The target was a STAS/SEC14 domain-containing protein from Hymenobacteraceae, possibly a single domain of it, with this sequence: MVLFLPAMLLYHNSILKLEYDPSTDILEMTWPDLTIGHLSEVKQALQTMVETVRDYDIKKLLVDGTKASITIPDQDHTELDLKLAKDFTSTRLQKIARIESTDFKREFKAEKNRHTIHQNLNIPFLMQNFPDRTSALNWLNEAF

The starting design was a 64-residue minibinder: SMEELKKRMEELKAKFTKLGMLLDEVLAALFNGEDLEENPKKFKEYFKQLEETLAQMMEVEANL

Backbone model:
């Protein structure tokens, strides 16, 4: 008899759903919309994600970046991403794979934020961007 | 011409994608402790080229 370990729903509200596959050690989430009216709630949800990664000793994160609407000022977006990366340094996270959108302005902002993170922090994990889910998952499943 | 602008946008998008892949490679190399003098220089150079490419893409988009 062949049994697959089921995906586990570790957290779910209107902003964020955290689905964990214990067979691959991959936590999956969809990046939330970043709007002025909801930014405080998004920050709290992302803090919960960091705590989930820490508490479940999760090593791999898949971020679906294809759908989020980002309408907050660039500086607020940079500060949010920088804080998230800093918070992840207190976990044993090893890899973050982000699935890209088709919006080149959005994708440049993602690269600019990644650049700022590397200039300001000594992070112990890899962050890479991918054009699709399959390539992102293949990379996450590669041995270090 | 409009055809020339569309072709140039396609070329710029391809360059943008390639630079992103090069940045991924540089960051993986730095993480693995490879070429620690050259890879920070490559990162700065590729990121500068990415910024320039975006500026060119925005200029072309404004004329389409």
């Amino acid at each position: 008899m062949v049994l697959f370990l089921p995906a586990m729903l570790l957290y779910h509200n209107s902003i964020l759903k955290l689905e964990y596959d214990p067979s691959t050690d991959i936590l999956e989430m969809t990046w939330p919309d970043l709007t002025i009216g909801h930014l405080s709630e998004v920050k709290q949800a992302l803090q919960t994600m960091v705590e989930t990664v820490r508490d479940y000793d999760i090593k791999k994160l898949l971020v679906d970046g294809t759908k989020a609407s980002i309408t907050i000022p660039d500086q607020d977006h940079t500060e949010l991403d920088l804080k998230l990366a800093k918070d992840f340094t207190s976990t044993r996270l090893q890899k973050i794979a982000r699935i890209e959108s088709t919006d080149f302005k959005r994708e440049f902002k993602a690269e600019k934020n990644r650049h700022t993170i590397h200039q300001n922090l000594n992070i112990p994990f890899l962050m890479q961007n991918f054009p699709d889910r399959t390539s992102a998952l293949n990379w996450l499943n590669e041995a270090f | 011409s409009m055809e020339e602008l569309k072709k140039r946008m396609e070329e710029l998008k391809a360059k943008f994608t390639k630079l992103g892949m090069l940045l991924d490679e540089v960051l993986a190399a730095l993480f693995n402790g490879e070429d620690l003098e050259e890879n920070p220089k490559k990162f700065k150079e590729y990121f500068k080229q990415l910024e320039e490419t975006l500026a060119q893409m925005m200029e072309v988009e404004a004329n389409l």

All complex structures were predicted, and effects on binding were computed from them rather than measured.

The binder's two helices lay against a target helix and the loop and strand that follow it. From the first helix, Phe16 rested on target Glu107 and Phe108, Asp24 paired with target Arg114, and Phe31 reached the loop. The second helix ran along the target's helical face from His115 to Phe104. Throughout, residues numbered 100 or higher are the target's, and the reference means the best design so far.

## Tyrosine at 43

The first candidate had tyrosine in place of Phe43, which lay against target His115. Predicted affinity rose sharply, and this became the reference. Tyr43 kept the packing and added a hydrogen bond to His115, the likely source of the gain. Elsewhere, binder Lys13 and Phe16 reached Phe104, and Asp24 bonded to the Asn129 backbone.

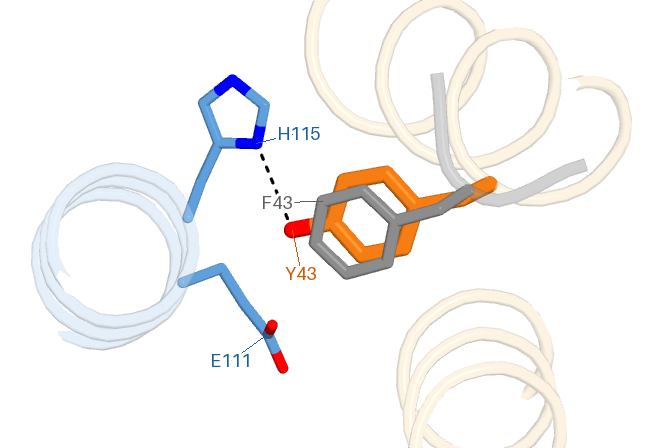
Tyrosine (orange) in place of Phe43 (gray), with target Glu111 and His115 in blue. Throughout, dashed lines are the polar contacts of just the one model drawn; only those that persist from model to model count as bonds in the text.

## Asparagine at 43, isoleucine at 54

Asparagine went in place of Tyr43, the partner of His115, and isoleucine in place of Leu54, which touched Phe104, Lys105 and Phe108. The pair was predicted to destabilize the complex severely and was dropped. No reliable binding pose emerged. Losing the ring at 43 or adding a beta-branched residue to the helix could each have contributed.

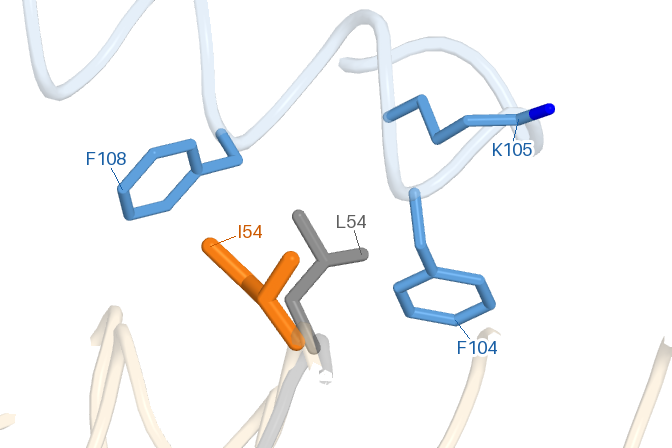
Isoleucine in place of Leu54, overlaid on the reference pose beside target Phe104, Lys105 and Phe108.

## Glutamine at 31

This candidate put glutamine in place of Phe31, which sat on target Pro124, Phe125 and Leu126. Predicted affinity fell steeply, so Phe31 stayed. Gln31 touched His118 and hydrogen-bonded to the backbone of Ile123 and Phe125, while Asp24 lost its bonds to the target strand. The new polar contacts apparently could not replace a ring covering a hydrophobic patch.

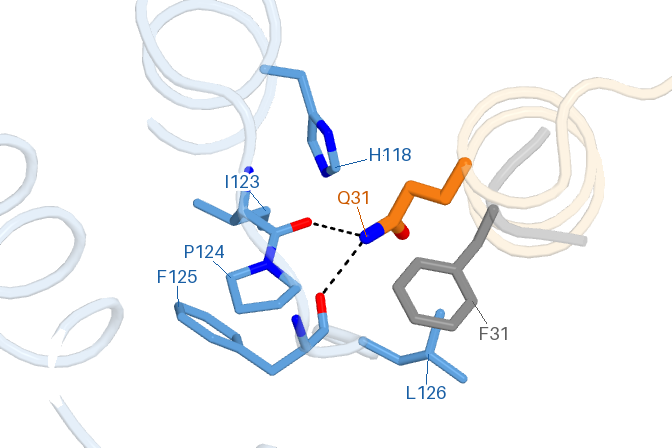
Glutamine in place of Phe31, with target His118 and Ile123 through Leu126.

## Valine at 16

Next came valine in place of Phe16, whose ring met target Phe104, Glu107 and Phe108. The swap was expected to hurt badly and was not kept. The binder could not be placed with confidence, perhaps because valine is too short to reach the target's two aromatic rings.

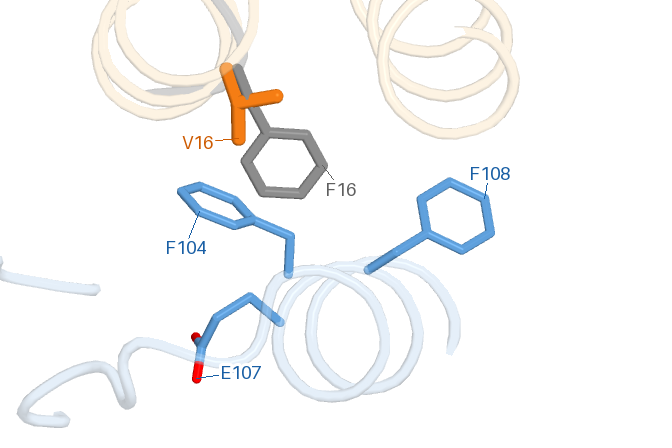
Valine in place of Phe16, overlaid on the reference pose near target Phe104, Glu107 and Phe108.

## Tryptophan at 16, histidine at 20

Tryptophan in place of Phe16, on that same patch, was combined with histidine in place of Gly20, which only grazed Glu111 and Arg114. Together they were predicted to impair binding greatly, and neither was retained. Trp16 lacked the Phe104 contact. His20 hydrogen-bonded to Glu100 and Glu111, but Asp24 lost its bonds to Gln128 and Asn129. Extra bulk at either position may have shifted the first helix.

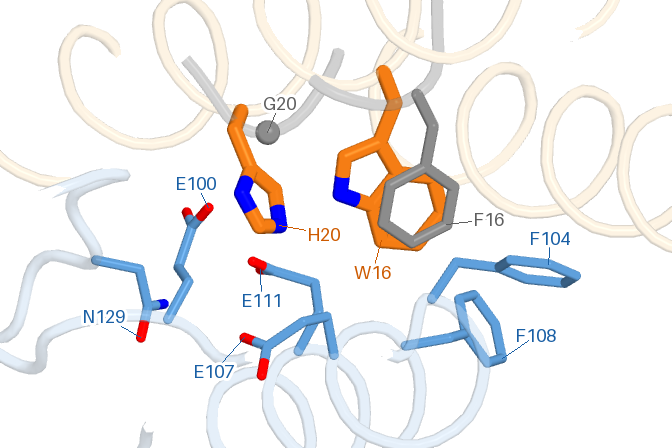
Tryptophan in place of Phe16 and histidine in place of Gly20, with target Glu100, Phe104, Phe108, Glu111 and Asn129.

## Arginine at 40, tyrosine at 57

This candidate carried arginine in place of Pro40, which had no consistent target contact, and tyrosine in place of Met57, which touched Phe104. The combination was predicted to stabilize the complex and became the reference. Arg40 found no regular partner, Tyr57 stayed on Phe104, and binder Glu61 gained a salt bridge to Lys105, although Asp24 lost its strand hydrogen bonds. Removing a helical proline may have helped, but the two effects were not separated.

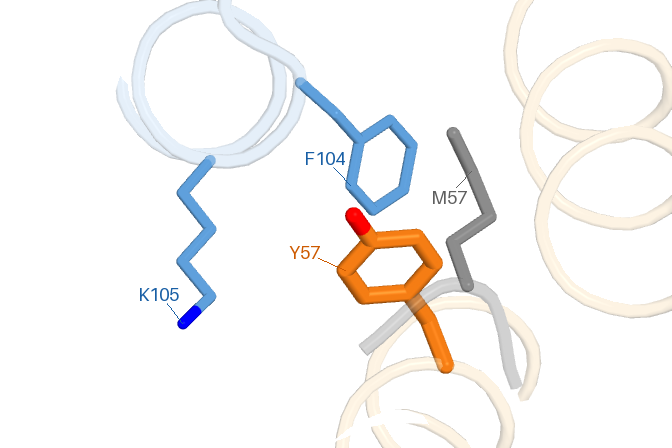
Tyrosine in place of Met57, beside target Phe104 and Lys105.

## Lysine at 27

Lysine was tried in place of Leu27, which leaned on target Arg114 and His118. Predicted affinity fell, and leucine remained. Lys27 formed a salt bridge with Glu111 but sat near the positive Arg114, which lost its pairing with Asp24. Repulsion and reduced nonpolar packing probably outweighed the new bridge.

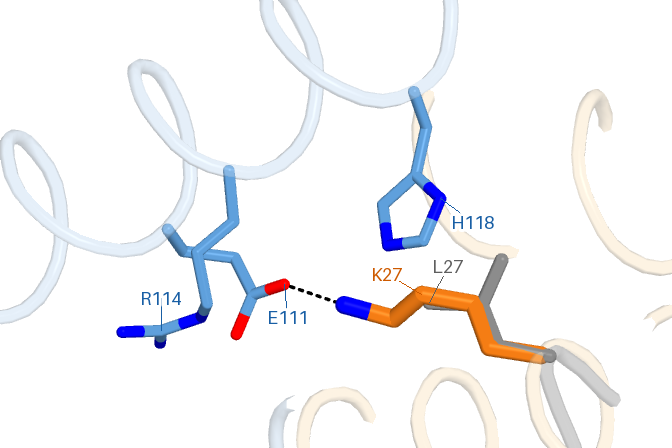
Lysine in place of Leu27, among target Glu111, Arg114 and His118.

## Glutamate at 44

Glutamate in place of Lys44 reversed a charge that made no lasting contact with the target. Predicted affinity was essentially unchanged, and the reference stood. Glu44 did not engage the target either, which likely explains the tolerance.

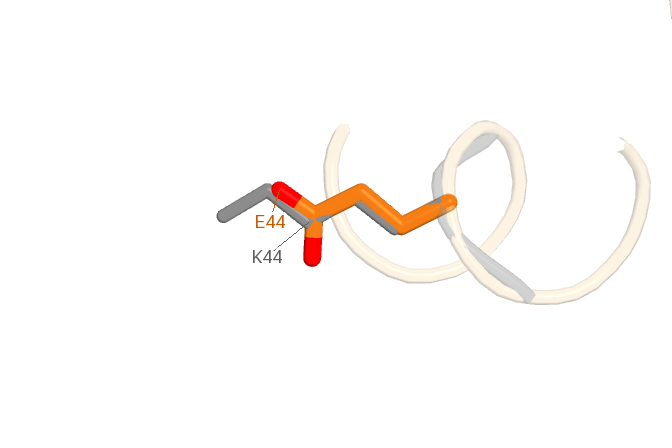
Glutamate in place of Lys44, with no target residue near enough to draw.

## Glutamate at 23, tyrosine at 61

Glutamate went in place of Leu23, which brushed Glu111 and Arg114, and tyrosine in place of Glu61, the salt-bridge partner of Lys105. These swaps were predicted to impair binding severely and were discarded. With no trustworthy pose, the cause was uncertain. An acid near Glu111 and the loss of the bridge were both plausible costs.

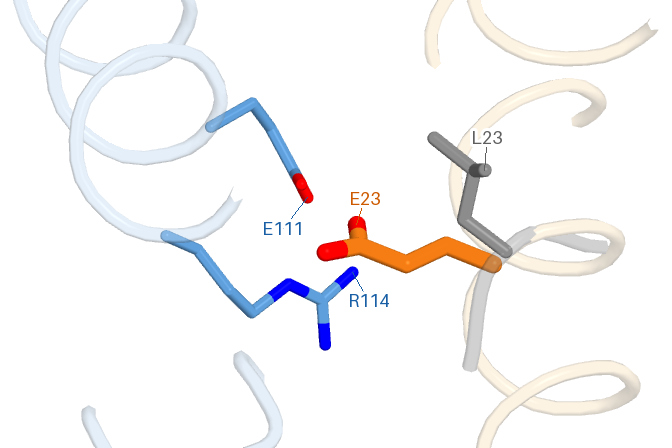
Glutamate in place of Leu23, overlaid on the reference pose by target Glu111 and Arg114.

## Histidine at 31

This candidate had histidine in place of Phe31, the ring over Pro124, Phe125 and Leu126. It was expected to hurt and was set aside. His31 touched the same residues, so the contacts alone did not explain the loss. Its smaller penalty compared with glutamine suggested that the patch favors a ring, preferably a nonpolar one.

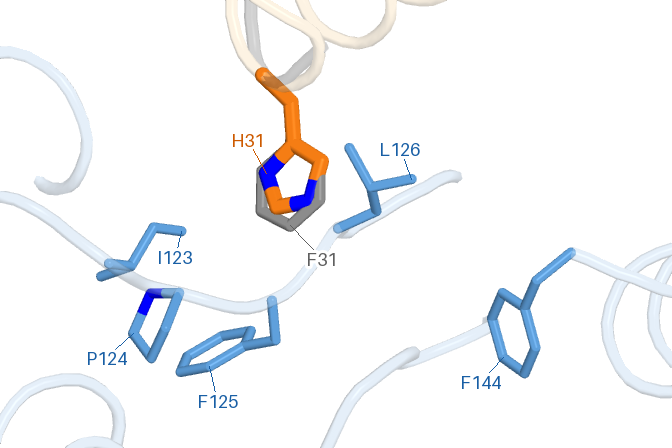
Histidine in place of Phe31, with target Ile123 through Leu126 and Phe144.

## Tyrosine at 16, histidine at 31

Histidine in place of Phe31 returned at the loop, now with tyrosine in place of Phe16, which touched Phe104, Glu107, Phe108 and Glu111. Predicted affinity fell far below that of the reference, which was kept. Both rings held their contacts, and Tyr16 added a hydrogen bond to the Glu107 backbone. Since His31 alone cost less, tyrosine probably added a penalty, perhaps from partly burying its hydroxyl.

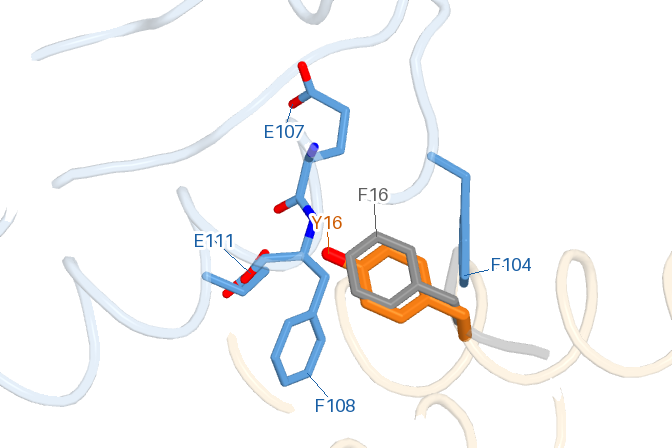
Tyrosine in place of Phe16, against target Phe104, Glu107, Phe108 and Glu111.

## Phenylalanine at 54, methionine at 57

Phenylalanine went in place of Leu54, by now touching only Phe108, and methionine in place of Tyr57, which lay on Phe104. The candidate was predicted to improve binding and took over as the reference. Phe54 spanned Phe104, Lys105 and Phe108, and Met57 held Phe104. Asp24 regained its strand hydrogen bonds, while Lys13 and Phe16 left Phe104. Broader aromatic packing at 54 was a plausible reason, though neither swap was tested alone.

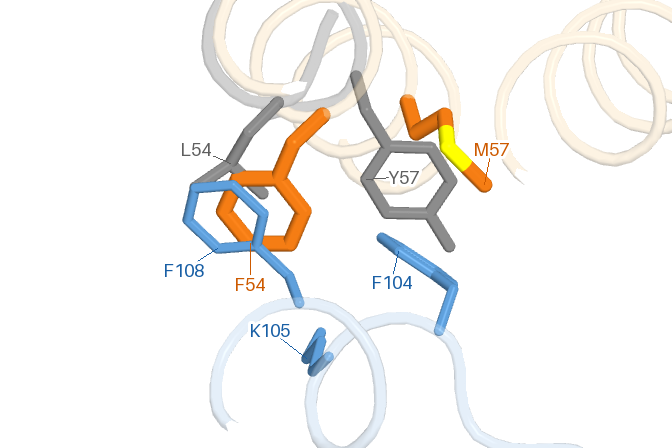
Phenylalanine in place of Leu54 and methionine in place of Tyr57, with target Phe104, Lys105 and Phe108.

## Glutamine at 58

The next swap was glutamine in place of Met58, which contacted target Phe104 and Lys105. Predicted affinity held about level, and methionine stayed. Gln58 only skimmed Phe104, suggesting that packing at this edge contributed little.

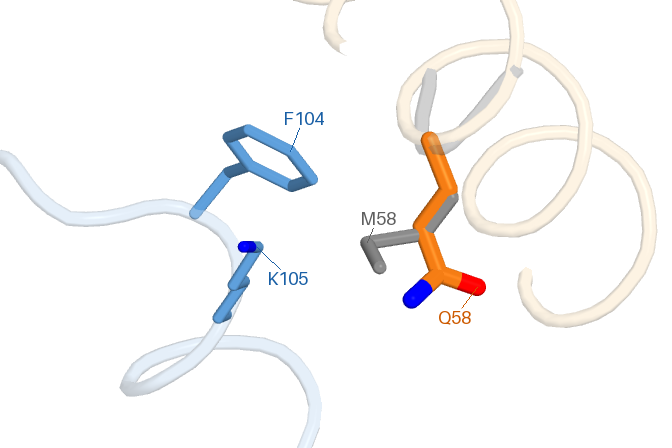
Glutamine in place of Met58, near target Phe104 and Lys105.

## Threonine at 24, aspartate at 51

Threonine went in place of Asp24, which linked Arg114 to the target strand, and aspartate in place of Glu51, which touched Phe108. The pair was predicted to destabilize the complex strongly and went no further. Thr24 hydrogen-bonded to Arg114, Gln128 and the Met127 backbone, and Asp51 formed a salt bridge with Lys112. However, Leu27 came off Arg114, and Phe31 off Phe125 and Leu126. The new polar contacts may have come at the expense of more valuable packing.

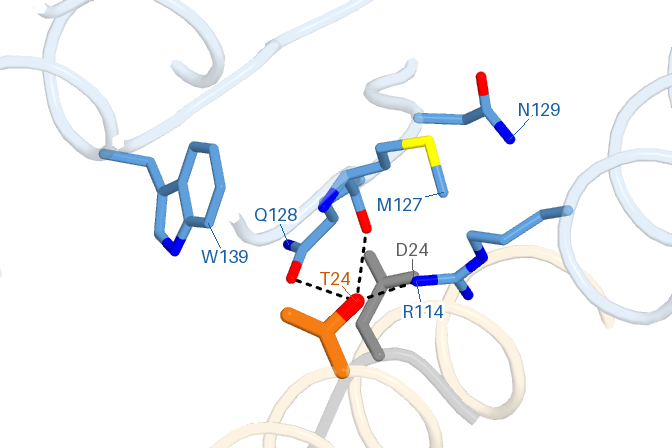
Threonine in place of Asp24, with target Arg114, Met127, Gln128 and Asn129.

## Alanine at 27, methionine at 28

This candidate combined alanine in place of Leu27, which rested on Arg114 and His118, with methionine in place of Ala28, which scarcely reached Leu126 and Gln128. Predicted affinity fell, and both were dropped. Met28 lay against Leu126 and Trp139, but Ala27 made only glancing contact and Tyr43 lost its hydrogen bond to His115. The added packing apparently did not cover those losses.

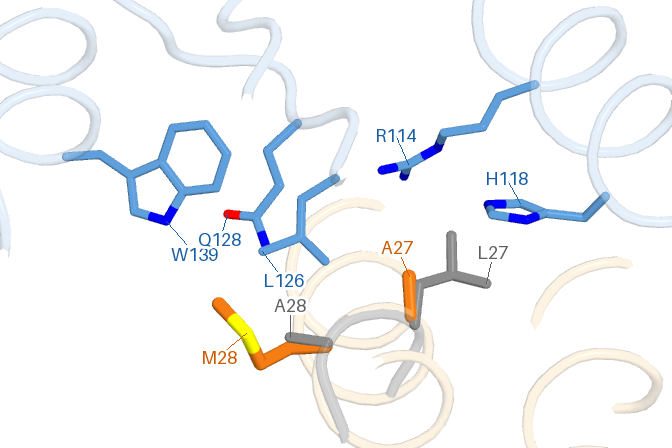
Alanine in place of Leu27 and methionine in place of Ala28, with target Arg114, His118, Leu126 and Trp139.

## Valine at 51, tyrosine at 54

Valine went in place of Glu51, on Phe108, and tyrosine in place of Phe54, on Phe104, Lys105 and Phe108. The pair was expected neither to help nor to hurt appreciably, and was not adopted. Both residues kept their predecessors' contacts, suggesting tolerance here, though opposing effects could have cancelled.

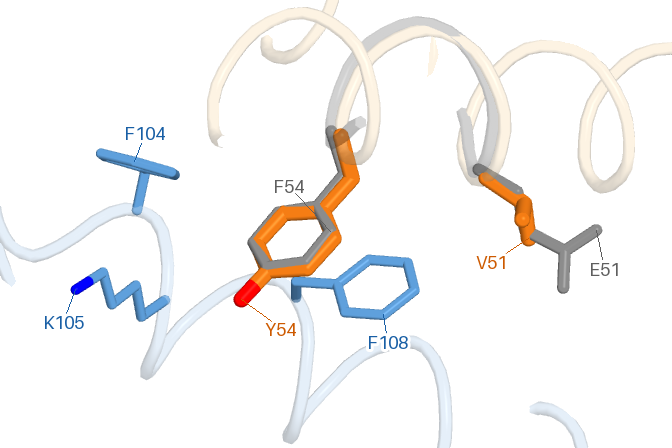
Valine in place of Glu51 and tyrosine in place of Phe54, beside target Phe104, Lys105 and Phe108.

## Asparagine at 24

Asparagine in place of Asp24 removed a charge that paired with Arg114 but also sat near the negative Glu111. Predicted affinity barely moved, so aspartate remained. Asn24 hydrogen-bonded to Arg114 and kept the bonds to Gln128 and Asn129, while binder Thr17 and Met21 reached Pro131 and Phe130, respectively. The charge seemed dispensable, perhaps because attraction and repulsion were lost together.

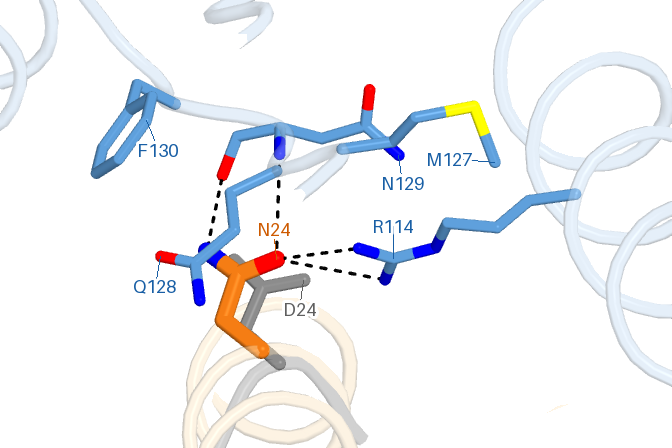
Asparagine in place of Asp24, with target Arg114 and Met127 through Phe130.

## Histidine at 47

Histidine was put in place of Phe47, which lay across target Lys112 and His115. The swap was predicted to impair binding and was not kept. His47 touched only His115, probably because a smaller, more polar ring was less suited to the hydrocarbon stem of Lys112.

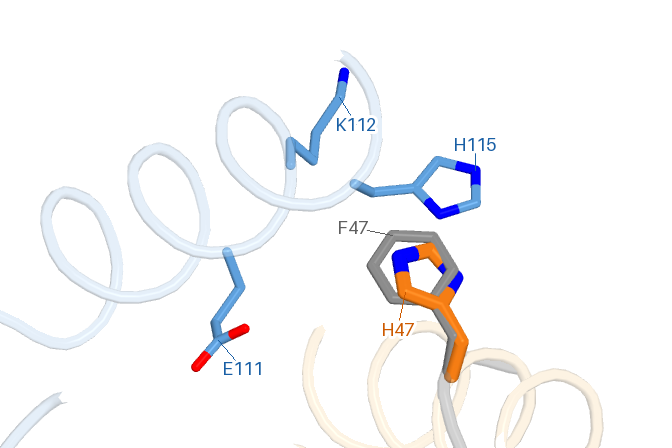
Histidine in place of Phe47, near target Glu111, Lys112 and His115.

## The best design and what the target favors

The best design was the candidate that introduced Phe54 and restored Met57: SMEELKKRMEELKAKFTKLGMLLDEVLAALFNGEDLEENRKKYKEYFKQLEETFAQMMEVEANL

It differed from the start by arginine in place of Pro40, tyrosine in place of Phe43 and phenylalanine in place of Leu54. Its predicted affinity was far higher, and its interface was modelled with confidence.

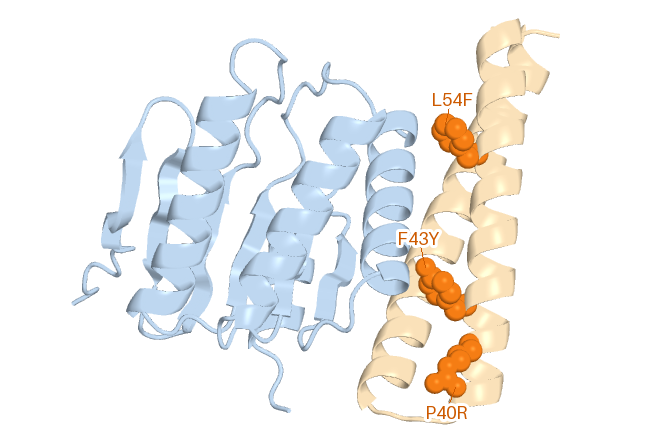
The final complex, with the target pale blue, the binder pale orange and side chains changed from the start as orange spheres.

The predictions favor a binder that covers the target's helix and loop with hydrophobic side chains: phenylalanine at 16 against Glu107 and Phe108, leucine at 27 on Arg114 and His118, phenylalanine at 31 on Pro124 through Leu126, and phenylalanine at 47 across Lys112 and His115. They also favor tyrosine at 43 to hydrogen-bond with His115, and aspartate or asparagine at 24 to join Arg114 to the strand. An aromatic ring at 54 and arginine at 40 are supported only by paired swaps, while positions 44 and 58 appear to allow some freedom.

The predictions disfavor polar replacements at 31 and 47, a positive charge at 27, and every replacement tried at 16, though only valine was tested alone there. Across these candidates, new hydrogen bonds or salt bridges generally did not rescue predicted binding when the main hydrophobic side chains were replaced or dislodged.